The target is a bacterial molybdenum cofactor biosynthesis protein of the MogA/MoaB family. Its site combines a strand, parts of nearby helices and several loops, with charged side chains surrounding hydrophobic patches.

Target sequence: MISISIITISDRCSRKEAEDQSGKYLIEALKKSGFNLGKYIIIPDEEEIIIKNLKEITDNKLSNVIITTGGTGISPRDVTPEATKKVIEKELYGISEYIRAESAKKNKKALLSRMVSGVRGECLIINFPGSLNAVKECFDLISDIIPHAIDMIAGKGH

The starting binder is a 65-residue minibinder: QVTFGNFTEEEQDLLAAYWKAYEEKLKAAGMDRLTPEEKAELRRAAFAEFSPEERAVLRRLLGGR

Here is the predicted structure of the unmutated complex.
Amino acid sequence: MISISIITISDRCSRKEAEDQSGKYLIEALKKSGFNLGKYIIIPDEEEIIIKNLKEITDNKLSNVIITTGGTGISPRDVTPEATKKVIEKELYGISEYIRAESAKKNKKALLSRMVSGVRGECLIINFPGSLNAVKECFDLISDIIPHAIDMIAGKGH
Amino acid sequence: QVTFGNFTEEEQDLLAAYWKAYEEKLKAAGMDRLTPEEKAELRRAAFAEFSPEERAVLRRLLGGR
């Protein structure tokens, strides 16, 4: 079965100064969609910490997919895209472009999101924005392509 | 099925205390433009403020050293 790890990237959530509503939503949403939860962690907006956790999950094969939430905007502490680019071996810009384009139809602030998606080893990594509403929309937009993407990464499409 | 309980509430509190200690060191350094190495040194300094028992738990929670 396909397993999905969730990394919430939030300074405030990492210090327990806010509840991780987006991460909790994703746990329930992936279960309802027939996926298994891999690792679930909350970390601060620190590039080196994001890189370390992405590599730990991918290199130890803890899950088939990593969804990150948070750190994709344009503020000084937003570094998730930069961390993700340093980890992925193949960038899969179509997923992120689709999410931004569809989200922008309803909320033009989606244009300010710097989400990245790509592949490291056999693991698909997808950035989501941090807000609960954005996470709900992003998951609905792309969750149905995940099984096919994993098949392609594994070479079953040949 | 896994819940947020990859970590117990006590483990979450310990992680939160660690990240708070690190934030305090970042603020004391007065720089948003610290190098990756300088930030890593501040994280090591924050880690050193915890007891040996707490550090053993933090190593596990922070993703296997």
């Amino acid at each position: 079965m396909i397993s999905i790890s969730i990394i919430t990237i939030s300074d405030r959530c990492s210090r327990k100064e806010a509840e991780d509503q987006s991460g909790k939503y994703l746990i329930e949403a992936l279960k309802k969609s027939g996926f298994n939860l891999g690792k679930y962690i909350i970390i601060p907006d620190e590039e080196e910490i994001i890189i370390k956790n992405l590599k730990e999950i991918t290199d130890n094969k803890l899950s088939n997919v990593i969804i990150t939430t948070g750190g994709t905007g344009i503020s000084p502490r937003d570094v998730t895209p930069e961390a993700t680019k340093k980890v992925i071996e193949k960038e899969l810009y179509g997923i992120s472009e689709y999410i931004r384009a569809e989200s922008a139809k309803k909320n033009k602030k989606a244009l300010l999101s710097r989400m990245v998606s790509g592949v490291r080893g056999e693991c698909l990594i997808i950035n989501f924005p941090g807000s609960l509403n954005a996470v709900k929309e992003c998951f609905d937009l792309i969750s149905d392509i995940i099984p096919h993407a994993i098949d392609m990464i594994a070479g079953k499409g040949h | 099925q896994v819940t947020f309980g990859n970590f117990t509430e006590e483990e979450q509190d310990l992680l939160a205390a660690y990240w708070k200690a690190y934030e305090e060191k970042l603020k004391a350094a007065g720089m948003d433009r610290l190098t990756p190495e300088e930030k890593a040194e501040l994280r090591r300094a924050a880690f050193a403020e915890f007891s040996p028992e707490e550090r053993a738990v933090l190593r596990r929670l922070l993703g296997g050293r």

All structures and outcomes here are computational predictions, and none is an experimental measurement. Each step changes the best design so far, called the reference, and is compared with it. Changes are always to the binder.

## Step 1: P36A

P36, in the binder's second helix, rests against target E48. How would P36A change the binder's engagement with the target?

It leaves predicted engagement about the same, so the reference stands. Alanine still reaches E48, suggesting that this contact does not need the proline ring.

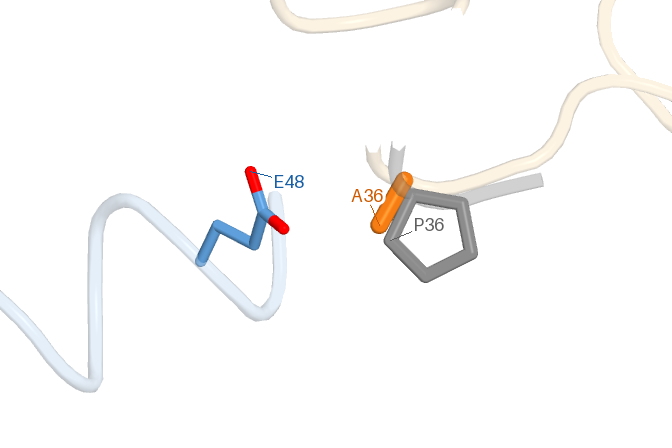
P36A beside target E48, with the old side chain gray, the new one orange and target residues blue. Dashes in these pictures mark polar contacts in a single prediction; the text goes by what most predictions agree on, which may be fewer bonds.

## Step 2: K20R and L26M

In the binder's first helix, K20 lies against target R15, while L26 grazes target E46 and R77. Is the K20R, L26M variant predicted to bind more strongly?

Yes, it is, and it becomes the reference. R20 keeps the contact with R15 and adds a hydrogen bond to its backbone, while M26 only brushes E46. Arginine's broad, hydrogen-donating tip may explain the gain, though neither change is tested alone.

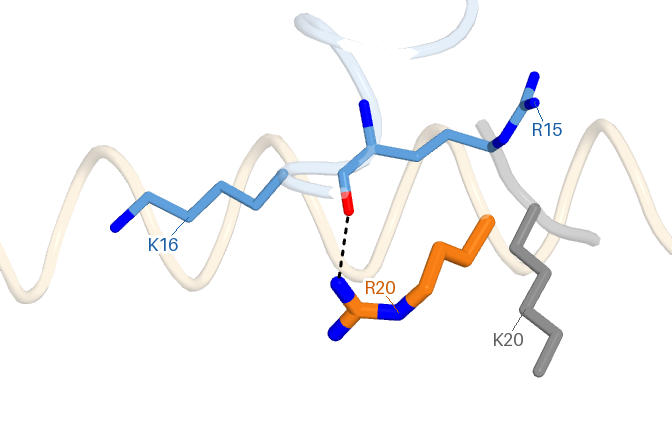
K20R with target R15 and K16.

## Step 3: R43T

R43, in the binder's second helix, leans on target I49. Is R43T an upgrade?

No, it is a large predicted downgrade and is discarded. The variant cannot be placed reliably on the target. Threonine may be too short to cover I49 as arginine's long stem does, and it is less suited to a helix.

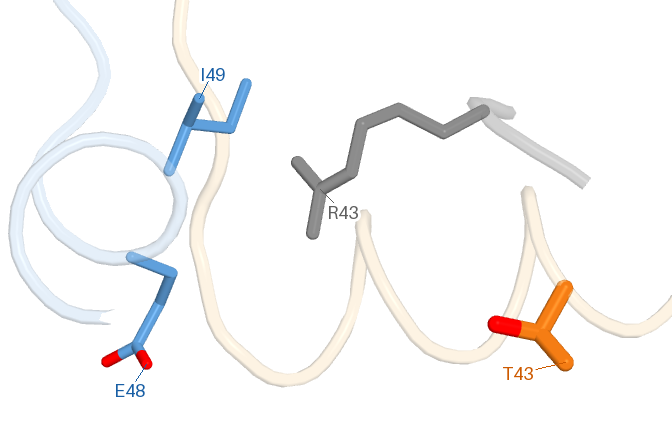
R43T overlaid on the earlier pose, with target E48 and I49.

## Step 4: A16G and R43F

Binder A16, in the first helix, sits against target R15 and K16, and R43 meets target I49. What would you expect A16G with R43F to do to binding?

Probably weaken it greatly: the prediction finds no dependable pose, and the reference stays. Glycine gives up a methyl group and may loosen the helix, while a rigid ring may fit poorly where flexible arginine lay. Either could be responsible.

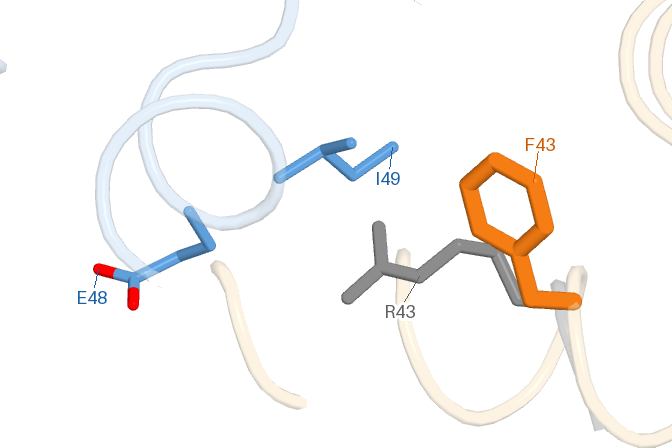
R43F overlaid on the earlier pose, with target E48 and I49.

## Step 5: F4E and R20M

In the reference, F4 in the binder's opening loop nestles against target K24, I27 and Y40. Binder R20 touches target R15 and hydrogen-bonds to its backbone. How would F4E with R20M change engagement?

The pair weakens predicted engagement and is dropped. E4 retains only K24, and M20 touches R15 without the hydrogen bond. Both losses could matter, since glutamate is a poor partner for hydrophobic side chains and methionine's side chain cannot donate a hydrogen bond.

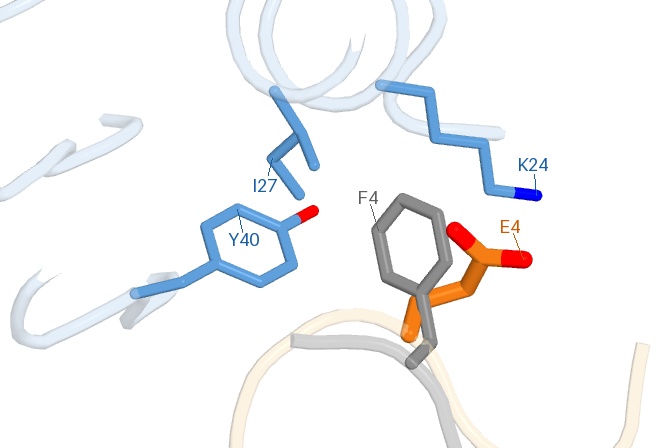
F4E with target K24, I27 and Y40.

## Step 6: W19Y and K39H

W19, in the binder's first helix, covers target S14, P44 and I49. Binder K39, in the second helix, forms a salt bridge with target E46, close to the like-charged target R77. Is the W19Y, K39H variant predicted to bind more strongly?

No, it appears to bind far more weakly in the model and is set aside. Its placement is uncertain. Tyrosine offers less surface than tryptophan, and the shorter, mostly neutral histidine is unlikely to keep the salt bridge, but their effects cannot be separated.

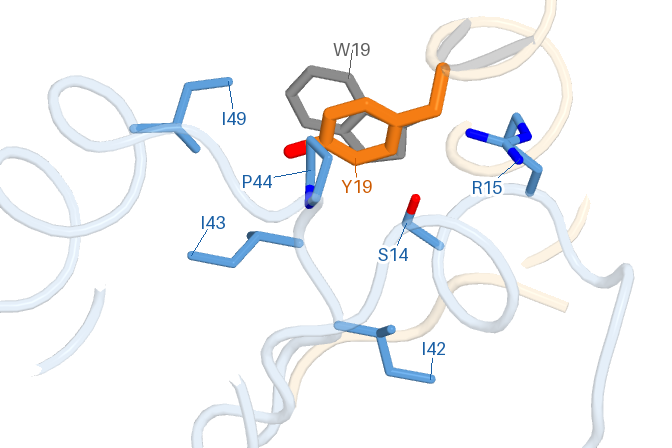
W19Y overlaid on the earlier pose, with target S14, R15, I42, I43, P44 and I49.

## Step 7: N6D and L15D

N6, in the binder's opening loop, hydrogen-bonds to the backbone of target G38 and Y40 and touches target K39. Binder L15, in the first helix, skims target S14. Is N6D with L15D an upgrade?

No, it is a severe predicted downgrade, with no trustworthy pose, and the reference holds. L15 contributes little direct contact, but aspartate there could destabilize the helix or its packing within the binder. This step alone cannot assign the loss to either change.

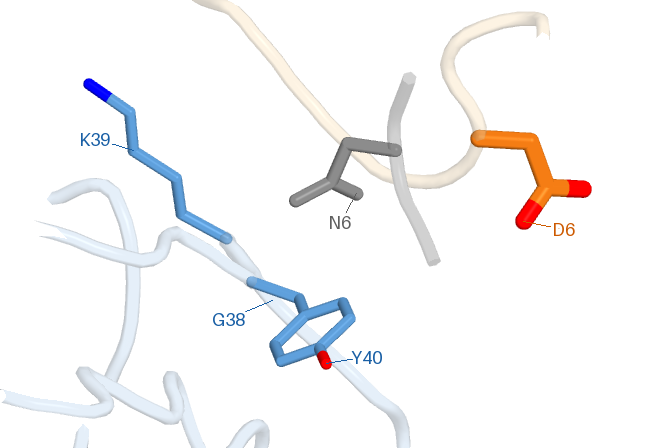
N6D with target G38, K39 and Y40.

## Step 8: R20Y

Binder R20 lies along target R15 and hydrogen-bonds to its backbone. What is R20Y likely to do to binding strength?

It is predicted to weaken binding sharply and is not kept. No convincing pose emerges. A stiff aromatic side chain probably cannot follow arginine's path to that backbone.

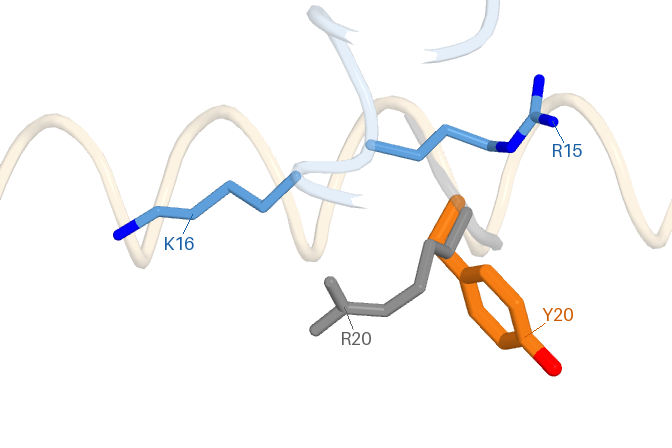
R20Y with target R15 and K16.

## Step 9: Y22S and L62V

Y22, in the binder's first helix, rests on target E46, and L62, in the third, has only a glancing contact with target K52. How would Y22S with L62V change engagement?

They greatly weaken predicted engagement, so the reference remains. The binder's position is unresolved. Serine removes the ring that covered E46, while valine could disturb the third helix, and either or both may matter.

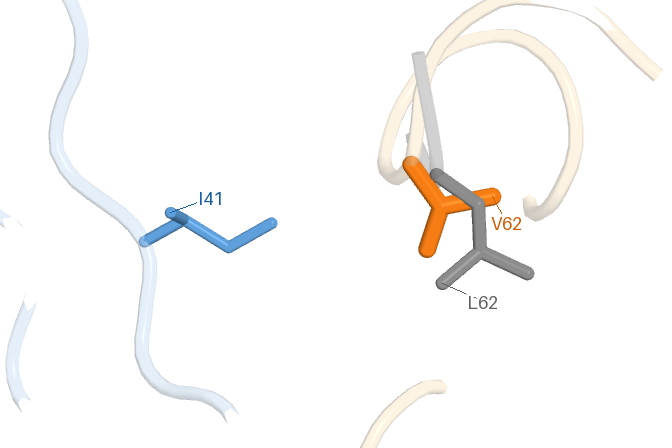
L62V with target I41.

## Step 10: V2A and F4Y

In the binder's opening loop, V2 makes no lasting target contact, while F4 meets target K24, I27 and Y40. Is the V2A, F4Y variant predicted to bind more strongly?

Yes, it appears stronger in the model and becomes the reference. Y4 keeps those contacts and adds a hydrogen bond to the backbone of K24. A2 stays clear of the target, and binder P36 regains contact with target E48. Adding a hydroxyl while keeping the ring plausibly helps, although V2A may contribute indirectly.

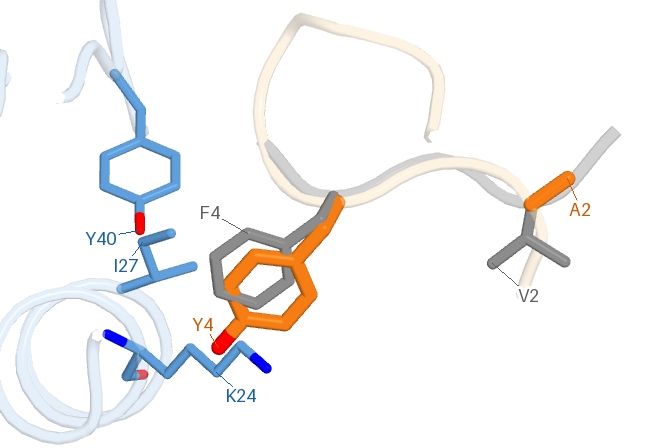
F4Y and V2A with target K24, I27 and Y40.

## Step 11: N6D

Binder N6 touches target K39 and hydrogen-bonds to the backbone of target G38 and Y40. Is N6D by itself an upgrade?

Yes, it is a predicted upgrade and is carried forward. The pose shifts, leaving D6 without a steady target contact. Binder Y4 leaves target K24, meets I42 and forms a backbone-to-backbone hydrogen bond with Y40. Binder Q12 gains target K16, while binder F7 loses target I41.

The benefit may come from this rearrangement, which pairs the loop with the target's strand. It also points toward L15D as the trouble in step 7, though the reference has changed since then.

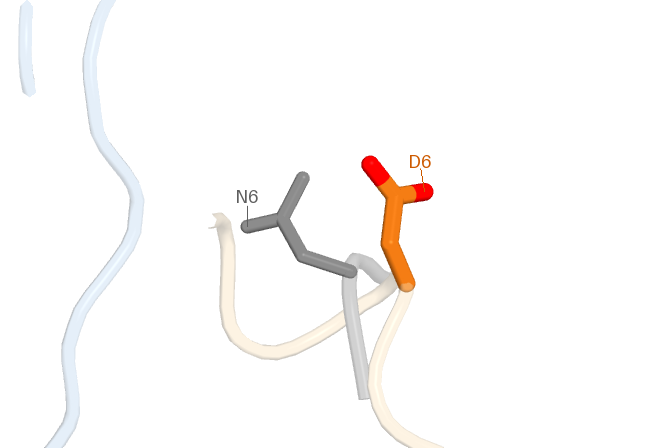
N6D with the old binder overlaid on the new pose, where no target residue is near enough to be drawn.

## Step 12: G63Q

G63, in the binder's closing loop, just brushes target E56. What effect, if any, would you expect from G63Q?

Probably almost none: predicted binding is comparable, and the reference is unchanged. The backbone of Q63 hydrogen-bonds to target K39, but a bond from a possibly mobile tail may add little.

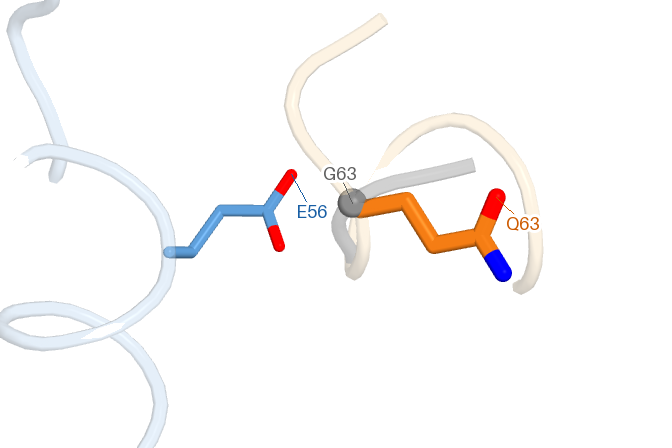
G63Q with target E56.

## Step 13: T3S

T3, in the binder's opening loop, hydrogen-bonds to the backbone of target Y40. How would T3S change engagement?

It strengthens predicted engagement, and this variant becomes the reference. S3 keeps the hydrogen bond and also settles against Y40. Removing threonine's methyl group may let the loop fit the strand more closely.

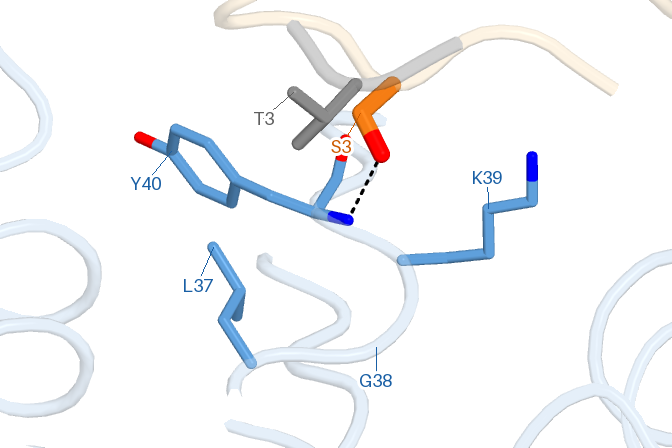
T3S with target L37, G38, K39 and Y40.

## Step 14: R20Y

Binder R20 still touches target R15 and hydrogen-bonds to its backbone. On the present reference, is the R20Y variant predicted to bind more strongly?

No, it is predicted to bind more weakly and is dropped. Y20 touches R15 but lacks the hydrogen bond, which suggests that contact alone cannot replace arginine. The loss is milder than in step 8, perhaps because the revised opening loop helps hold the pose.

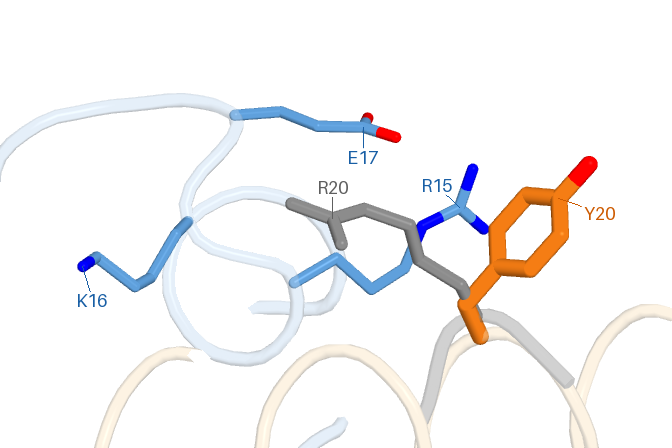
R20Y with target R15, K16 and E17.

## Step 15: R20E

Binder R20 brings a positive, hydrogen-donating tip to the backbone of target R15. Is R20E an upgrade?

No, it is a major predicted downgrade, and arginine stays. The variant has no reliable pose. Although glutamate might seem a natural partner for R15, it cannot donate a hydrogen bond to that backbone, and nearby target E17 may repel it.

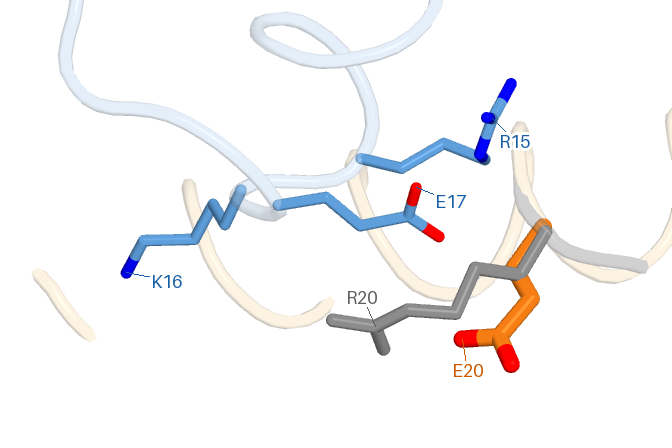
R20E with target R15, K16 and E17.

## Step 16: Q12L and E23N

In the binder's first helix, Q12 touches target K16. Binder E23 lies against target R15 and forms a salt bridge with it, despite the like-charged target E17 nearby. What should Q12L with E23N do to binding?

They are predicted to weaken it greatly, and neither is kept. The model cannot settle on a placement. Asparagine lacks the charge for the salt bridge, and leucine puts a greasy group beside a lysine, so both are possible causes.

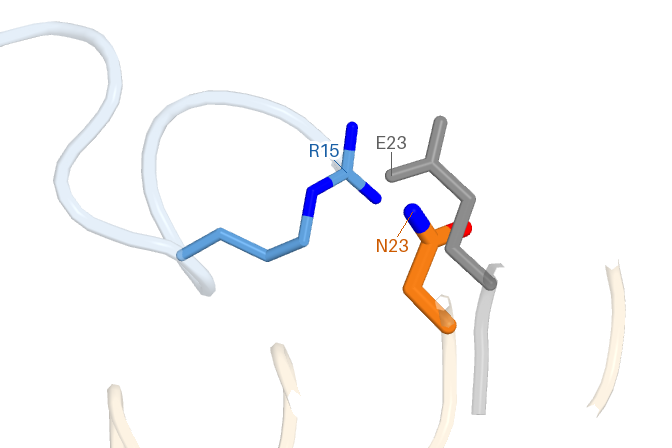
E23N with target R15.

## Step 17: Y4I and D13M

Binder Y4 rests against target Y40 and I42, with a backbone-to-backbone hydrogen bond to Y40. D13, in the binder's first helix, forms a salt bridge with target K16. How would Y4I with D13M change engagement?

They weaken predicted engagement substantially, and the reference stands. I4 preserves the same contacts, whereas M13 touches K16 without a salt bridge. That lost charge pair is the most visible explanation, though losing the aromatic ring may also count.

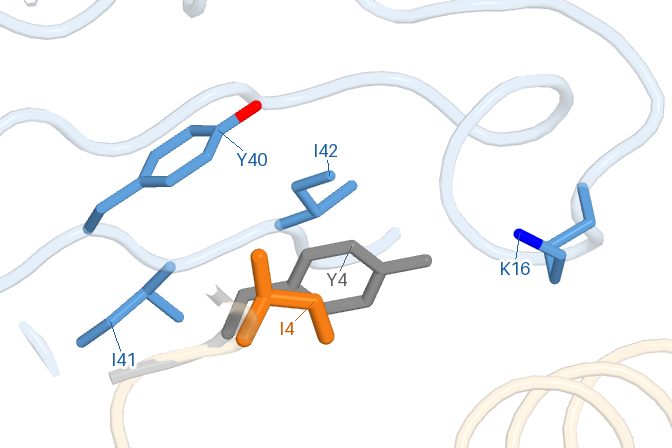
Y4I with target K16, Y40, I41 and I42.

## What this target wants

The best design comes from step 13 and carries V2A, T3S, F4Y, N6D, K20R and L26M. It has a confidently modelled interface and is predicted to bind far better than the start.

Final sequence: QASYGDFTEEEQDLLAAYWRAYEEKMKAAGMDRLTPEEKAELRRAAFAEFSPEERAVLRRLLGGR

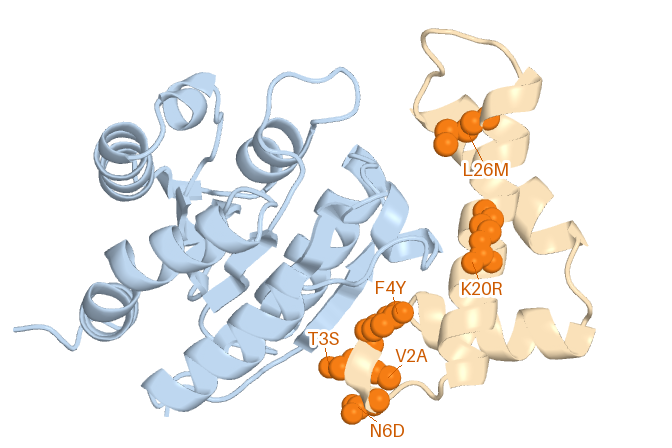
The final complex, with the target pale blue, the binder pale orange and side chains that differ from the start as orange spheres.

The predictions favor a binder helix that meets the target's S14–K16 stretch with complementary chemistry. Binder E9 and D13 supply negative charges for target K16, and E23 does so for target R15, with small A16 fitting close to both. Position 20 has the clearest preference: arginine, which reaches the backbone of R15.

They also favor keeping large side chains over the neighboring patch. Binder W19 covers target S14, P44 and I49, and the long R43 adds to the cover on I49. Binder Y22 and the positive K39 meet target E46. Support for W19, Y22, K39, A16, D13 and E23 comes from paired changes, so their individual importance is less certain.

Along the target's strand, the favored loop has a small hydroxyl side chain at binder position 3 and tyrosine at 4, both meeting target Y40, with aspartate at 6 despite its lack of direct contact. Binder positions 36 and 63 tolerate the changes tried.

The predictions argue against tyrosine or glutamate at binder position 20 and threonine at 43. More tentatively, they discourage aspartate at 15, shrinking the aromatic side chains and removing the charges that pair with target R15, K16 and E46.